# Editing a nanobody against an RNA polymerase sigma-70 factor

The target is an RNA polymerase sigma-70 factor of the Sigma-E family, from an unclassified Nocardioides.

Target sequence, possibly a single domain: MGVKDSSTSQQAAEFTAFVRETGTQLHRAAMLLTGDHHATEDLTQAAYAKVFVHWRKVRRTENPLAYTRTVLLNTFLSHRRPRRSAEVPAEVTPPDTGHEPDPGQRVDLLAALRTLAPVDRAVVVHRYWEDRSVAETATDLGLTEAVVRTRARRALQRLRPLVDIPERTLP

Starting nanobody, numbered sequentially along the chain: QVQLQESGGGLVQAGGSLRLSCAASGSISSIVYMGWYRQAPGKQREFVAISLEEFNFYAGSVKGRFTISRDNAKNTVYLQMNSLEPEDTAVYYCNVGYGDDEYWGQGTQVTVSA

Backbone model:
């Protein structure tokens, strides 16, 4: 007898267990991306809602967590895409606390990450906190490997003088 | 078998509110989830909201405007719909996961006039 498909109720229970198992990791990634508690909750909920809609398919993939991380990042980017060239979207400008720090000024990690453009922030978080390869990051974000390498290097160069954290957290 | 009784639909002006409810009765031993889907004319049924144990999830189009809640003592799920828009016009279906089975209500019409 082969493996039978799970019932809808069993798949829903499986999804709930998945949310419990992965919630801390997804919340951390969302907090690194957004830097804001409410935005983190909204982004995390949006990502899980999208995964739930497709759970029948996602539950059968090799790595449902990686799928969910990709959904999280793409959801983040879709809300923060720059408008046409004549406009500066409010989402890419830090709040009133957010004039750009001088390069030699140390700040906490979340503040440092907010100095990055959304795509650069997504790349560096995916590469170094989610531990995805250059090739995986390129595929997940719809970028070339060359662009991933360039954006990651630029993001790290900007972050390094701004943060006072252990070297193990930043490569 | 499980019987689902939906109520609370109707006609409302844009910007208005409605509260849908769905009570499950019959041979109930264990309800895994309760939720809402909707189907507009000529479109496929789409997810609206679900209550899964301690978690609630919403479609992006309704997040912030709709709130799902559950009364486990009454085996009843509610959908509070605020700031309704004409695009919310649809038949709303209660969906219940119970044991290994899934049940759907008959649907209740929600019509939002401009």
């Amino acid at each position: 007898m082969g493996v039978k498909d799970s019932s809808t109720s069993q798949q829903a229970a499986e999804f709930t267990a998945f949310v419990r198992e992965t919630g801390t990791q997804l919340h951390r990634a969302a907090m690194l991306l957004t830097g804001d508690h409410h935005a983190t909750e909204d982004l995390t909920q949006a990502a899980y809602a999208k995964v739930f809609v497709h759970w029948r398919k996602v539950r059968r993939t090799e790595n449902p967590l990686a799928y969910t991380r990709t959904v999280l990042l793409n959801t983040f980017l879709s809300h923060r895409r720059p408008r046409r060239s004549a406009e500066v979207p409010a989402e890419v400008t830090p709040p009133d606390t957010g004039h750009e720090p001088d390069p030699g000024q140390r700040v906490d990690l979340l503040a440092a990450l907010r100095t990055l453009a959304p795509v650069d922030r997504a790349v560096v978080v995916h590469r170094y906190w989610e531990d995805r390869s250059v090739a995986e990051t390129a595929t997940d974000l719809g970028l070339t490997e060359a662009v991933v390498r360039t954006r990651a290097r630029r993001a790290l160069q900007r972050l390094r003088p701004l943060v006072d954290i252990p070297e193990r957290t930043l490569p | 078998q499980v019987q689902l009784q939906e109520s609370g639909g109707g006609l409302v002006q844009a910007g208005g509110s409605l509260r849908l409810s769905c009570a499950a009765s019959g041979s109930i031993s264990s309800i895994v989830y309760m939720g809402w889907y909707r189907q507009a004319p000529g479109k496929q049924r789409e997810f609206v909201a679900i209550s899964l144990e301690e978690f609630n999830f919403y479609a992006g189009s309704v997040k912030g405007r709709f709130t799902i809640s559950r009364d486990n003592a009454k085996n009843t799920v509610y959908l509070q719909m605020n700031s309704l828009e004409p695009e919310d016009t649809a038949v709303y279906y209660c969906n219940v996961g119970y044991g290994d089975d899934e049940y759907w209500g008959q649907g209740t019409q929600v019509t939002v006039s401009a």

Every structure and outcome here reflects how a computer model sees the interface, and none comes from an experiment.

1. We begin with Gly97 to Thr, in the binder's CDR3, and the result is a large predicted loss against the starting design, our first baseline. The glycine only grazes target Ser9, and with threonine the model cannot place the nanobody reliably. The loop may need the space or backbone freedom that glycine provides.

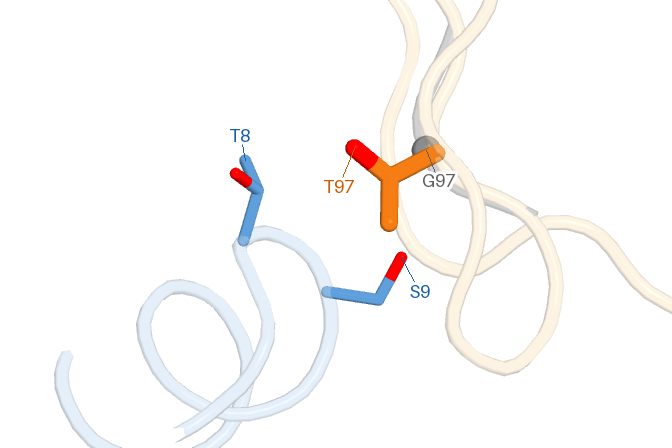
Gly97 to Thr, overlaid on the baseline pose near target Thr8 and Ser9, with the old side chain gray, the new one orange and target residues blue. These views use one predicted model apiece and draw its polar contacts as dashes; the discussion ignores those that don't recur across predictions.

2. Phe55 to Arg, in CDR2, is expected to hurt badly. The phenylalanine lies against Thr16, Val19 and Arg20 on a target helix, whereas the arginine variant has no dependable docking position. Plausibly, a flexible, charged side chain covers this patch poorly, especially next to the target's own arginine.

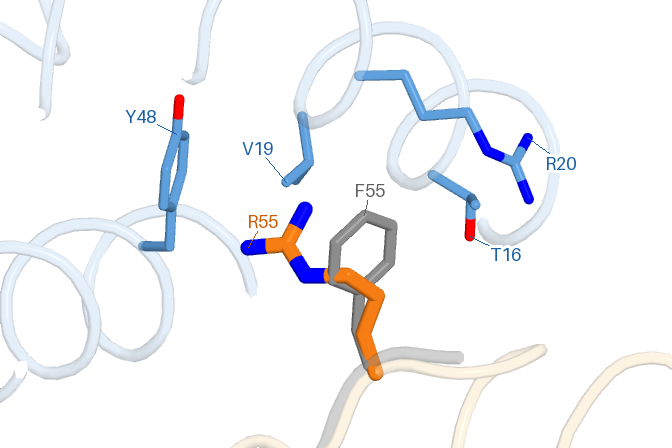
Phe55 to Arg, overlaid on the baseline pose, with target Thr16, Val19, Arg20 and Tyr48.

3. At the same position, Phe55 to His also gives a much poorer predicted binder. Histidine keeps a flat ring, but a smaller and more polar one, and the modelled complex is again uncertain. Taken together, the two edits suggest that the patch around target Val19 wants a hydrophobic partner.

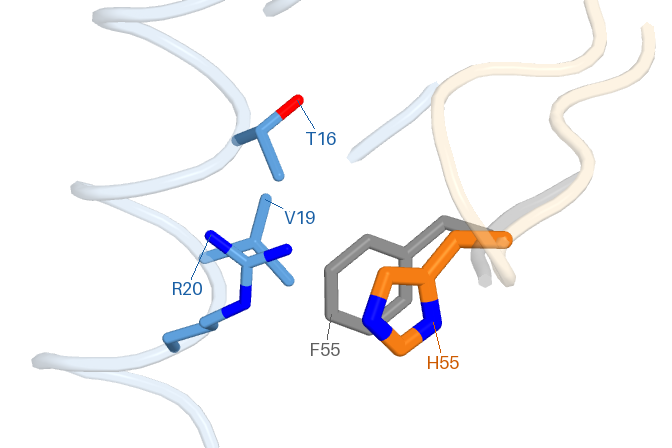
Phe55 to His, overlaid on the baseline pose, with target Thr16, Val19 and Arg20.

4. Glu102 to Lys reverses a charge in CDR3 and is predicted to be harmful. The glutamate rests against target Thr8 and hydrogen-bonds to it. With lysine, the binding arrangement is too uncertain to read contacts from, so the cause could be the lost bond, the positive charge or the longer side chain.

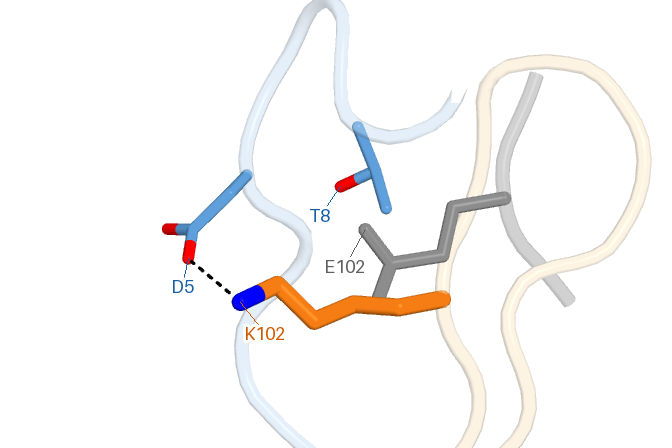
Glu102 to Lys, with target Asp5 and Thr8.

5. Back in CDR2, Leu52 to Asn brings a large predicted loss. The binder's leucine sits against two aromatic rings, target Phe15 and Phe52, and the variant finds no convincing placement. Asparagine is similar in size, so the likely problem is a polar amide facing rings that cannot replace its hydrogen bonds to water.

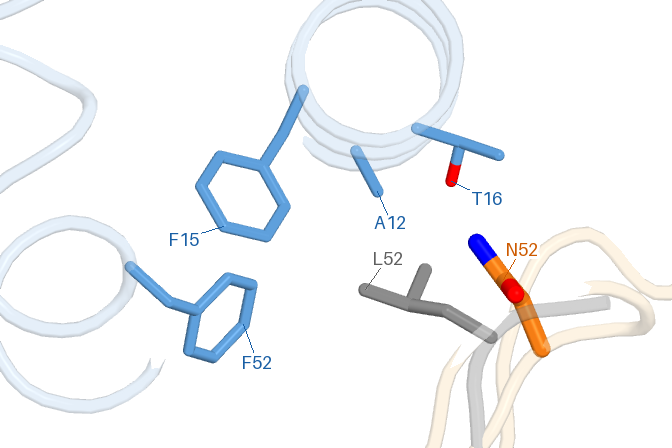
Binder Leu52 to Asn, overlaid on the baseline pose, with target Ala12, Phe15, Thr16 and Phe52.

6. Gly99 to Asn, in CDR3, is predicted to be harmless, though no improvement, so the baseline stands. Both residues hydrogen-bond to target Ser9 through their backbone, which may be why a side chain can be added here. Nearby, binder Tyr33 picks up contact with that serine as binder Val32 lets go.

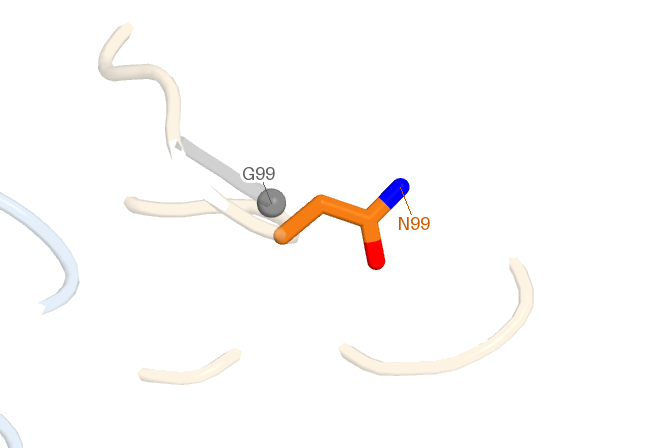
Gly99 to Asn, with no target residue close enough to be drawn.

7. One position along, Asp100 to Met is expected to hurt a great deal. The aspartate merely brushes target Ser7, Ser9 and Gln10, yet the methionine variant cannot be docked with any certainty. Such light contacts do not explain the result. Perhaps a long, greasy side chain is ill suited to this polar stretch.

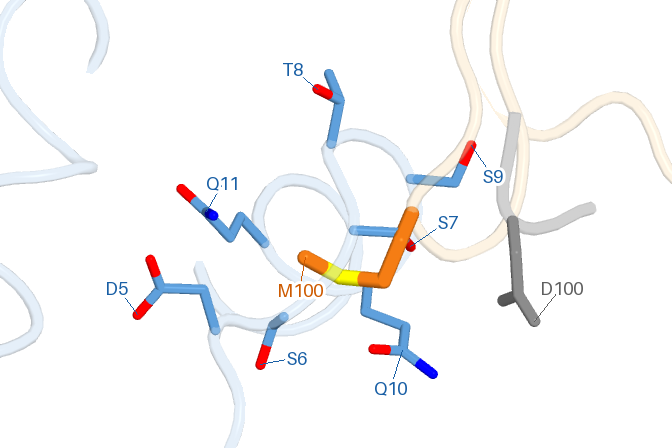
Asp100 to Met, overlaid on the baseline pose, with target residues Asp5 through Gln11.

8. Glu102 to Ser leaves the prediction about where it was, and we keep the baseline. Serine still rests against target Thr8, and the hydrogen bond to that residue gives way to a backbone-to-backbone bond with target Asp5. Binder Tyr33 again replaces Val32 against target Ser9. The glutamate thus looks dispensable, which suggests that lysine's trouble lay in its own charge or length.

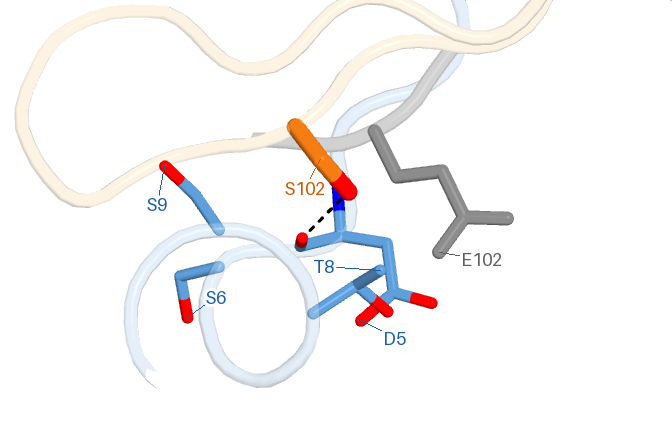
Glu102 to Ser, with target Asp5, Ser6, Thr8 and Ser9.

9. In CDR1, Tyr33 to Trp makes a far poorer predicted binder. The tyrosine leans on target Thr8 and Ala12, near the start of the helix, and with tryptophan the model settles on no clear complex. The double ring may be too bulky for that spot, although the missing hydroxyl could also matter.

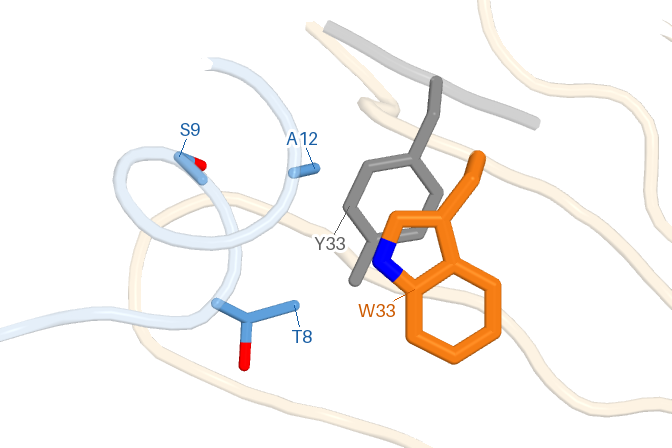
Tyr33 to Trp, with target Thr8, Ser9 and Ala12.

10. Glu53 to Ser, in CDR2, is a predicted gain and becomes the baseline. The glutamate touches target Thr16 and forms a salt bridge with target Arg20, while serine makes just a hydrogen bond to that arginine. The contacts alone do not account for the gain. Binder Glu54 already pairs with Arg20, so a second long, acidic side chain may cost more in crowding and repulsion than it returns.

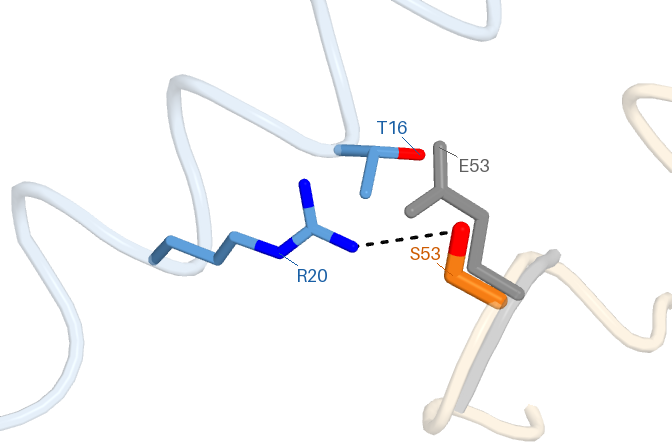
Glu53 to Ser, with target Thr16 and Arg20.

11. Tyr33 to Trp returns, now with Ser53 in place, and is again predicted to be very harmful. In this baseline the tyrosine covers target Thr8, Ser9 and Ala12, and tryptophan once more leaves the complex unresolved. The repeat points to a local problem that the change in CDR2 does not relieve.

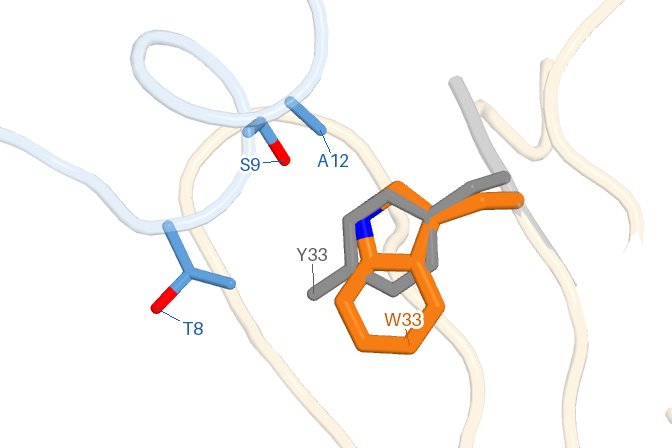
Tyr33 to Trp in the Ser53 background, with target Thr8, Ser9 and Ala12.

12. Asp101 to Asn, in CDR3, is expected neither to help nor to hurt, and is not carried forward. The backbone hydrogen bond to target Ser9 survives, although binder Glu102 loses its bond to target Thr8. The negative charge at position 101 seems unnecessary, as we might expect when the main chain makes the contact.

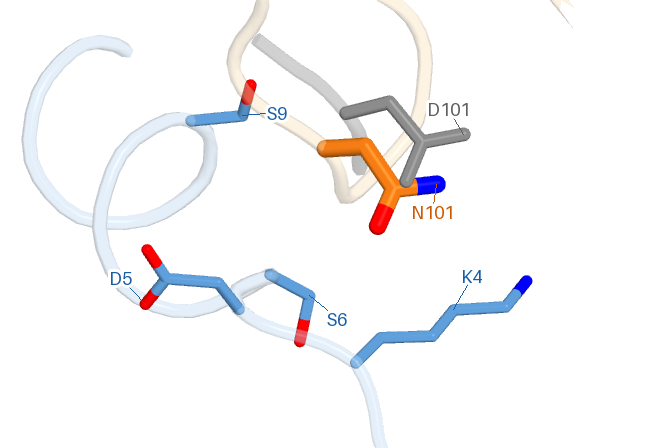
Asp101 to Asn, with target Lys4, Asp5, Ser6 and Ser9.

13. Val32 to Ala, in CDR1, yields a better predicted binder, and we adopt it. In the outgoing baseline, valine only skims target Ser9, Ala12 and Ala13, whereas alanine settles against Ser9. The binder's CDR3 contacts shift too. Gly99 gains a backbone-to-backbone bond with target Ser9, and the Asp100 backbone bonds to target Thr8. Meanwhile Asp101 gives up its bond to Ser9, and Glu102 leaves Thr8. The smaller side chain may let the end of the helix seat better between the loops.

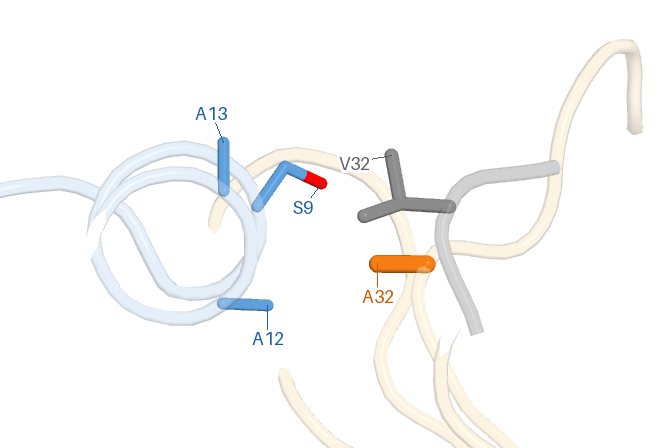
Val32 to Ala, with target Ser9, Ala12 and Ala13.

14. Leu52 to Ile, in CDR2, is expected to help, and it joins Ala32 and Ser53 in the baseline. The binder's leucine at this stage contacts target Ala12, Phe15 and Phe52. Isoleucine keeps all of these and adds target Thr16, which binder Ser53 now also touches. Both side chains are hydrophobic and equal in size, so the benefit probably comes from shape, with isoleucine branching closer to the backbone.

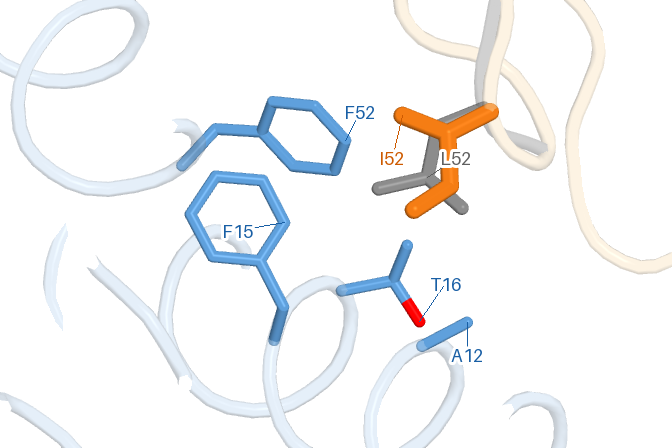
Binder Leu52 to Ile, with target Ala12, Phe15, Thr16 and Phe52.

15. Ile52 to Asn produces a large predicted loss. The isoleucine's snug fit against target Ala12, Phe15, Thr16 and Phe52 gives way to a complex with no trustworthy orientation. Asparagine has now fared badly in place of both leucine and isoleucine, which strengthens the inference that this position must be nonpolar.

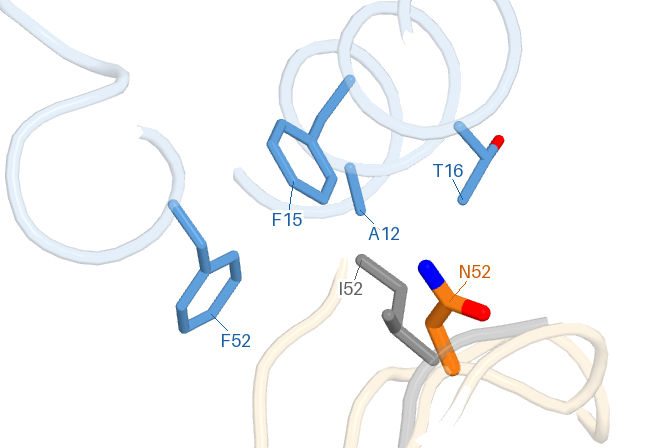
Binder Ile52 to Asn, overlaid on the baseline pose, with target Ala12, Phe15, Thr16 and Phe52.

16. Gly97 to Val, in CDR3, is predicted to be severely harmful. The glycine now has only a faint contact with target Thr8, and the valine variant cannot be placed reliably. Valine is nonpolar and threonine polar, but both branch next to the backbone, so lack of room or a distorted loop would explain both results.

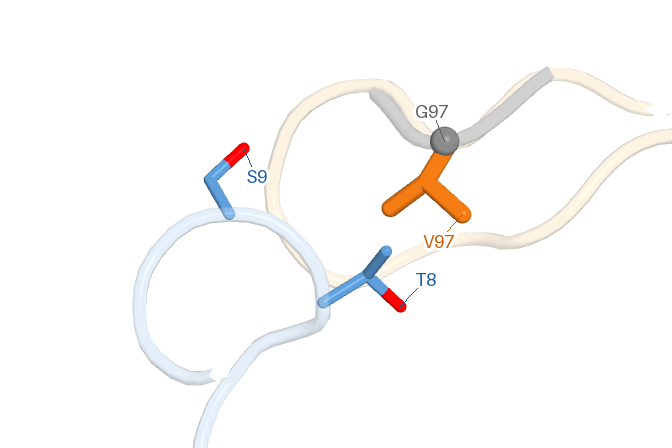
Gly97 to Val, overlaid on the baseline pose, with target Thr8 and Ser9.

17. With Ser53 to Thr, in CDR2, the prediction hardly moves, so serine stays. Threonine keeps the contact with target Thr16 but lacks the hydrogen bond to target Arg20. That bond therefore seems optional, and serine's earlier advantage over glutamate may owe more to being small and uncharged.

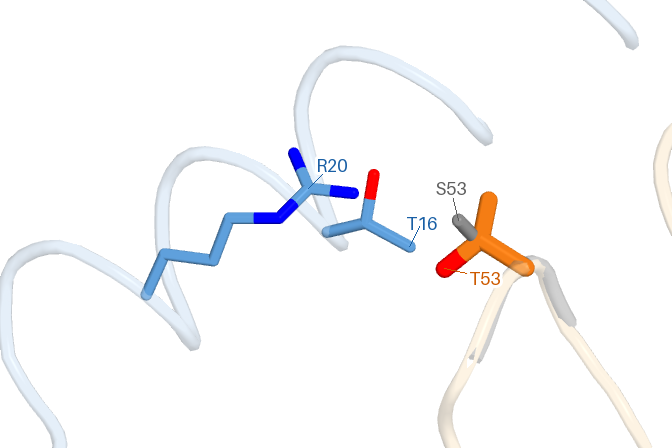
Ser53 to Thr, with target Thr16 and Arg20.

18. Asp100 to Ser, in CDR3, is predicted to be harmless but brings no gain, and the baseline is unchanged. Serine preserves the backbone hydrogen bond to target Thr8, while the contact with target Ser7 disappears, as does binder Asp101's backbone bond to Thr8. Set beside the methionine result on the starting design, this suggests that a short, polar side chain matters more here than a charge.

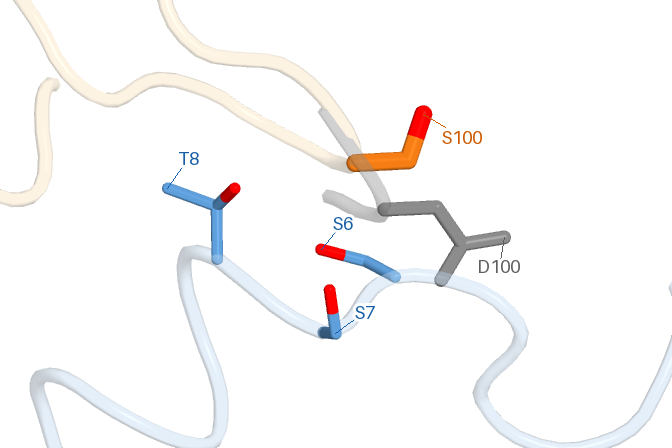
Asp100 to Ser, with target Ser6, Ser7 and Thr8.

The best design overall is variant 14, which carries Val32 to Ala, Leu52 to Ile and Glu53 to Ser. It is a far better predicted binder than the starting nanobody, and its interface is modelled with confidence.

Final sequence: QVQLQESGGGLVQAGGSLRLSCAASGSISSIAYMGWYRQAPGKQREFVAISISEFNFYAGSVKGRFTISRDNAKNTVYLQMNSLEPEDTAVYYCNVGYGDDEYWGQGTQVTVSA

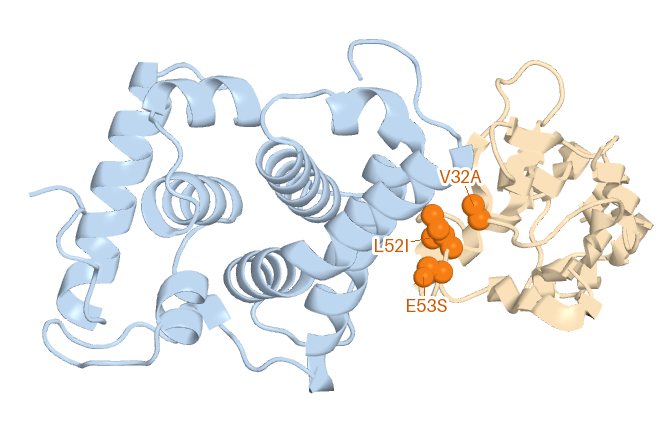
The whole final complex, with the target pale blue, the binder pale orange and the side chains that differ from the start as orange spheres.

So what does this target want? The predictions favor a hydrophobic CDR2 laid across its helices. Binder position 52 does best as isoleucine, against target Ala12, Phe15, Thr16 and Phe52, and binder Phe55 covers target Thr16, Val19 and Arg20. Polar replacements at either position bring large predicted losses. Beside them, binder position 53 favors a small, neutral serine or threonine, leaving Glu54 to form the salt bridge with target Arg20.

Other binder residues contribute in the model but were never edited. Phe57 lies against target Phe15, Val19, Gln45, Tyr48 and Ala49, while Phe47 and Ile50 meet target Phe52. The binder's Tyr58 backbone bonds to target Gln45, and its Lys63 pairs with target Asp42.

Around target Thr8 and Ser9, the predictions favor a close fit and backbone hydrogen bonds from binder positions 99 to 101. That means alanine at binder position 32, tyrosine at 33, glycine at 97 and a short, polar residue at 100. Asparagine at 99 or 101 and serine at 102 are tolerated. The binder residues to avoid here are tryptophan at 33, threonine or valine at 97, methionine at 100 and lysine at 102.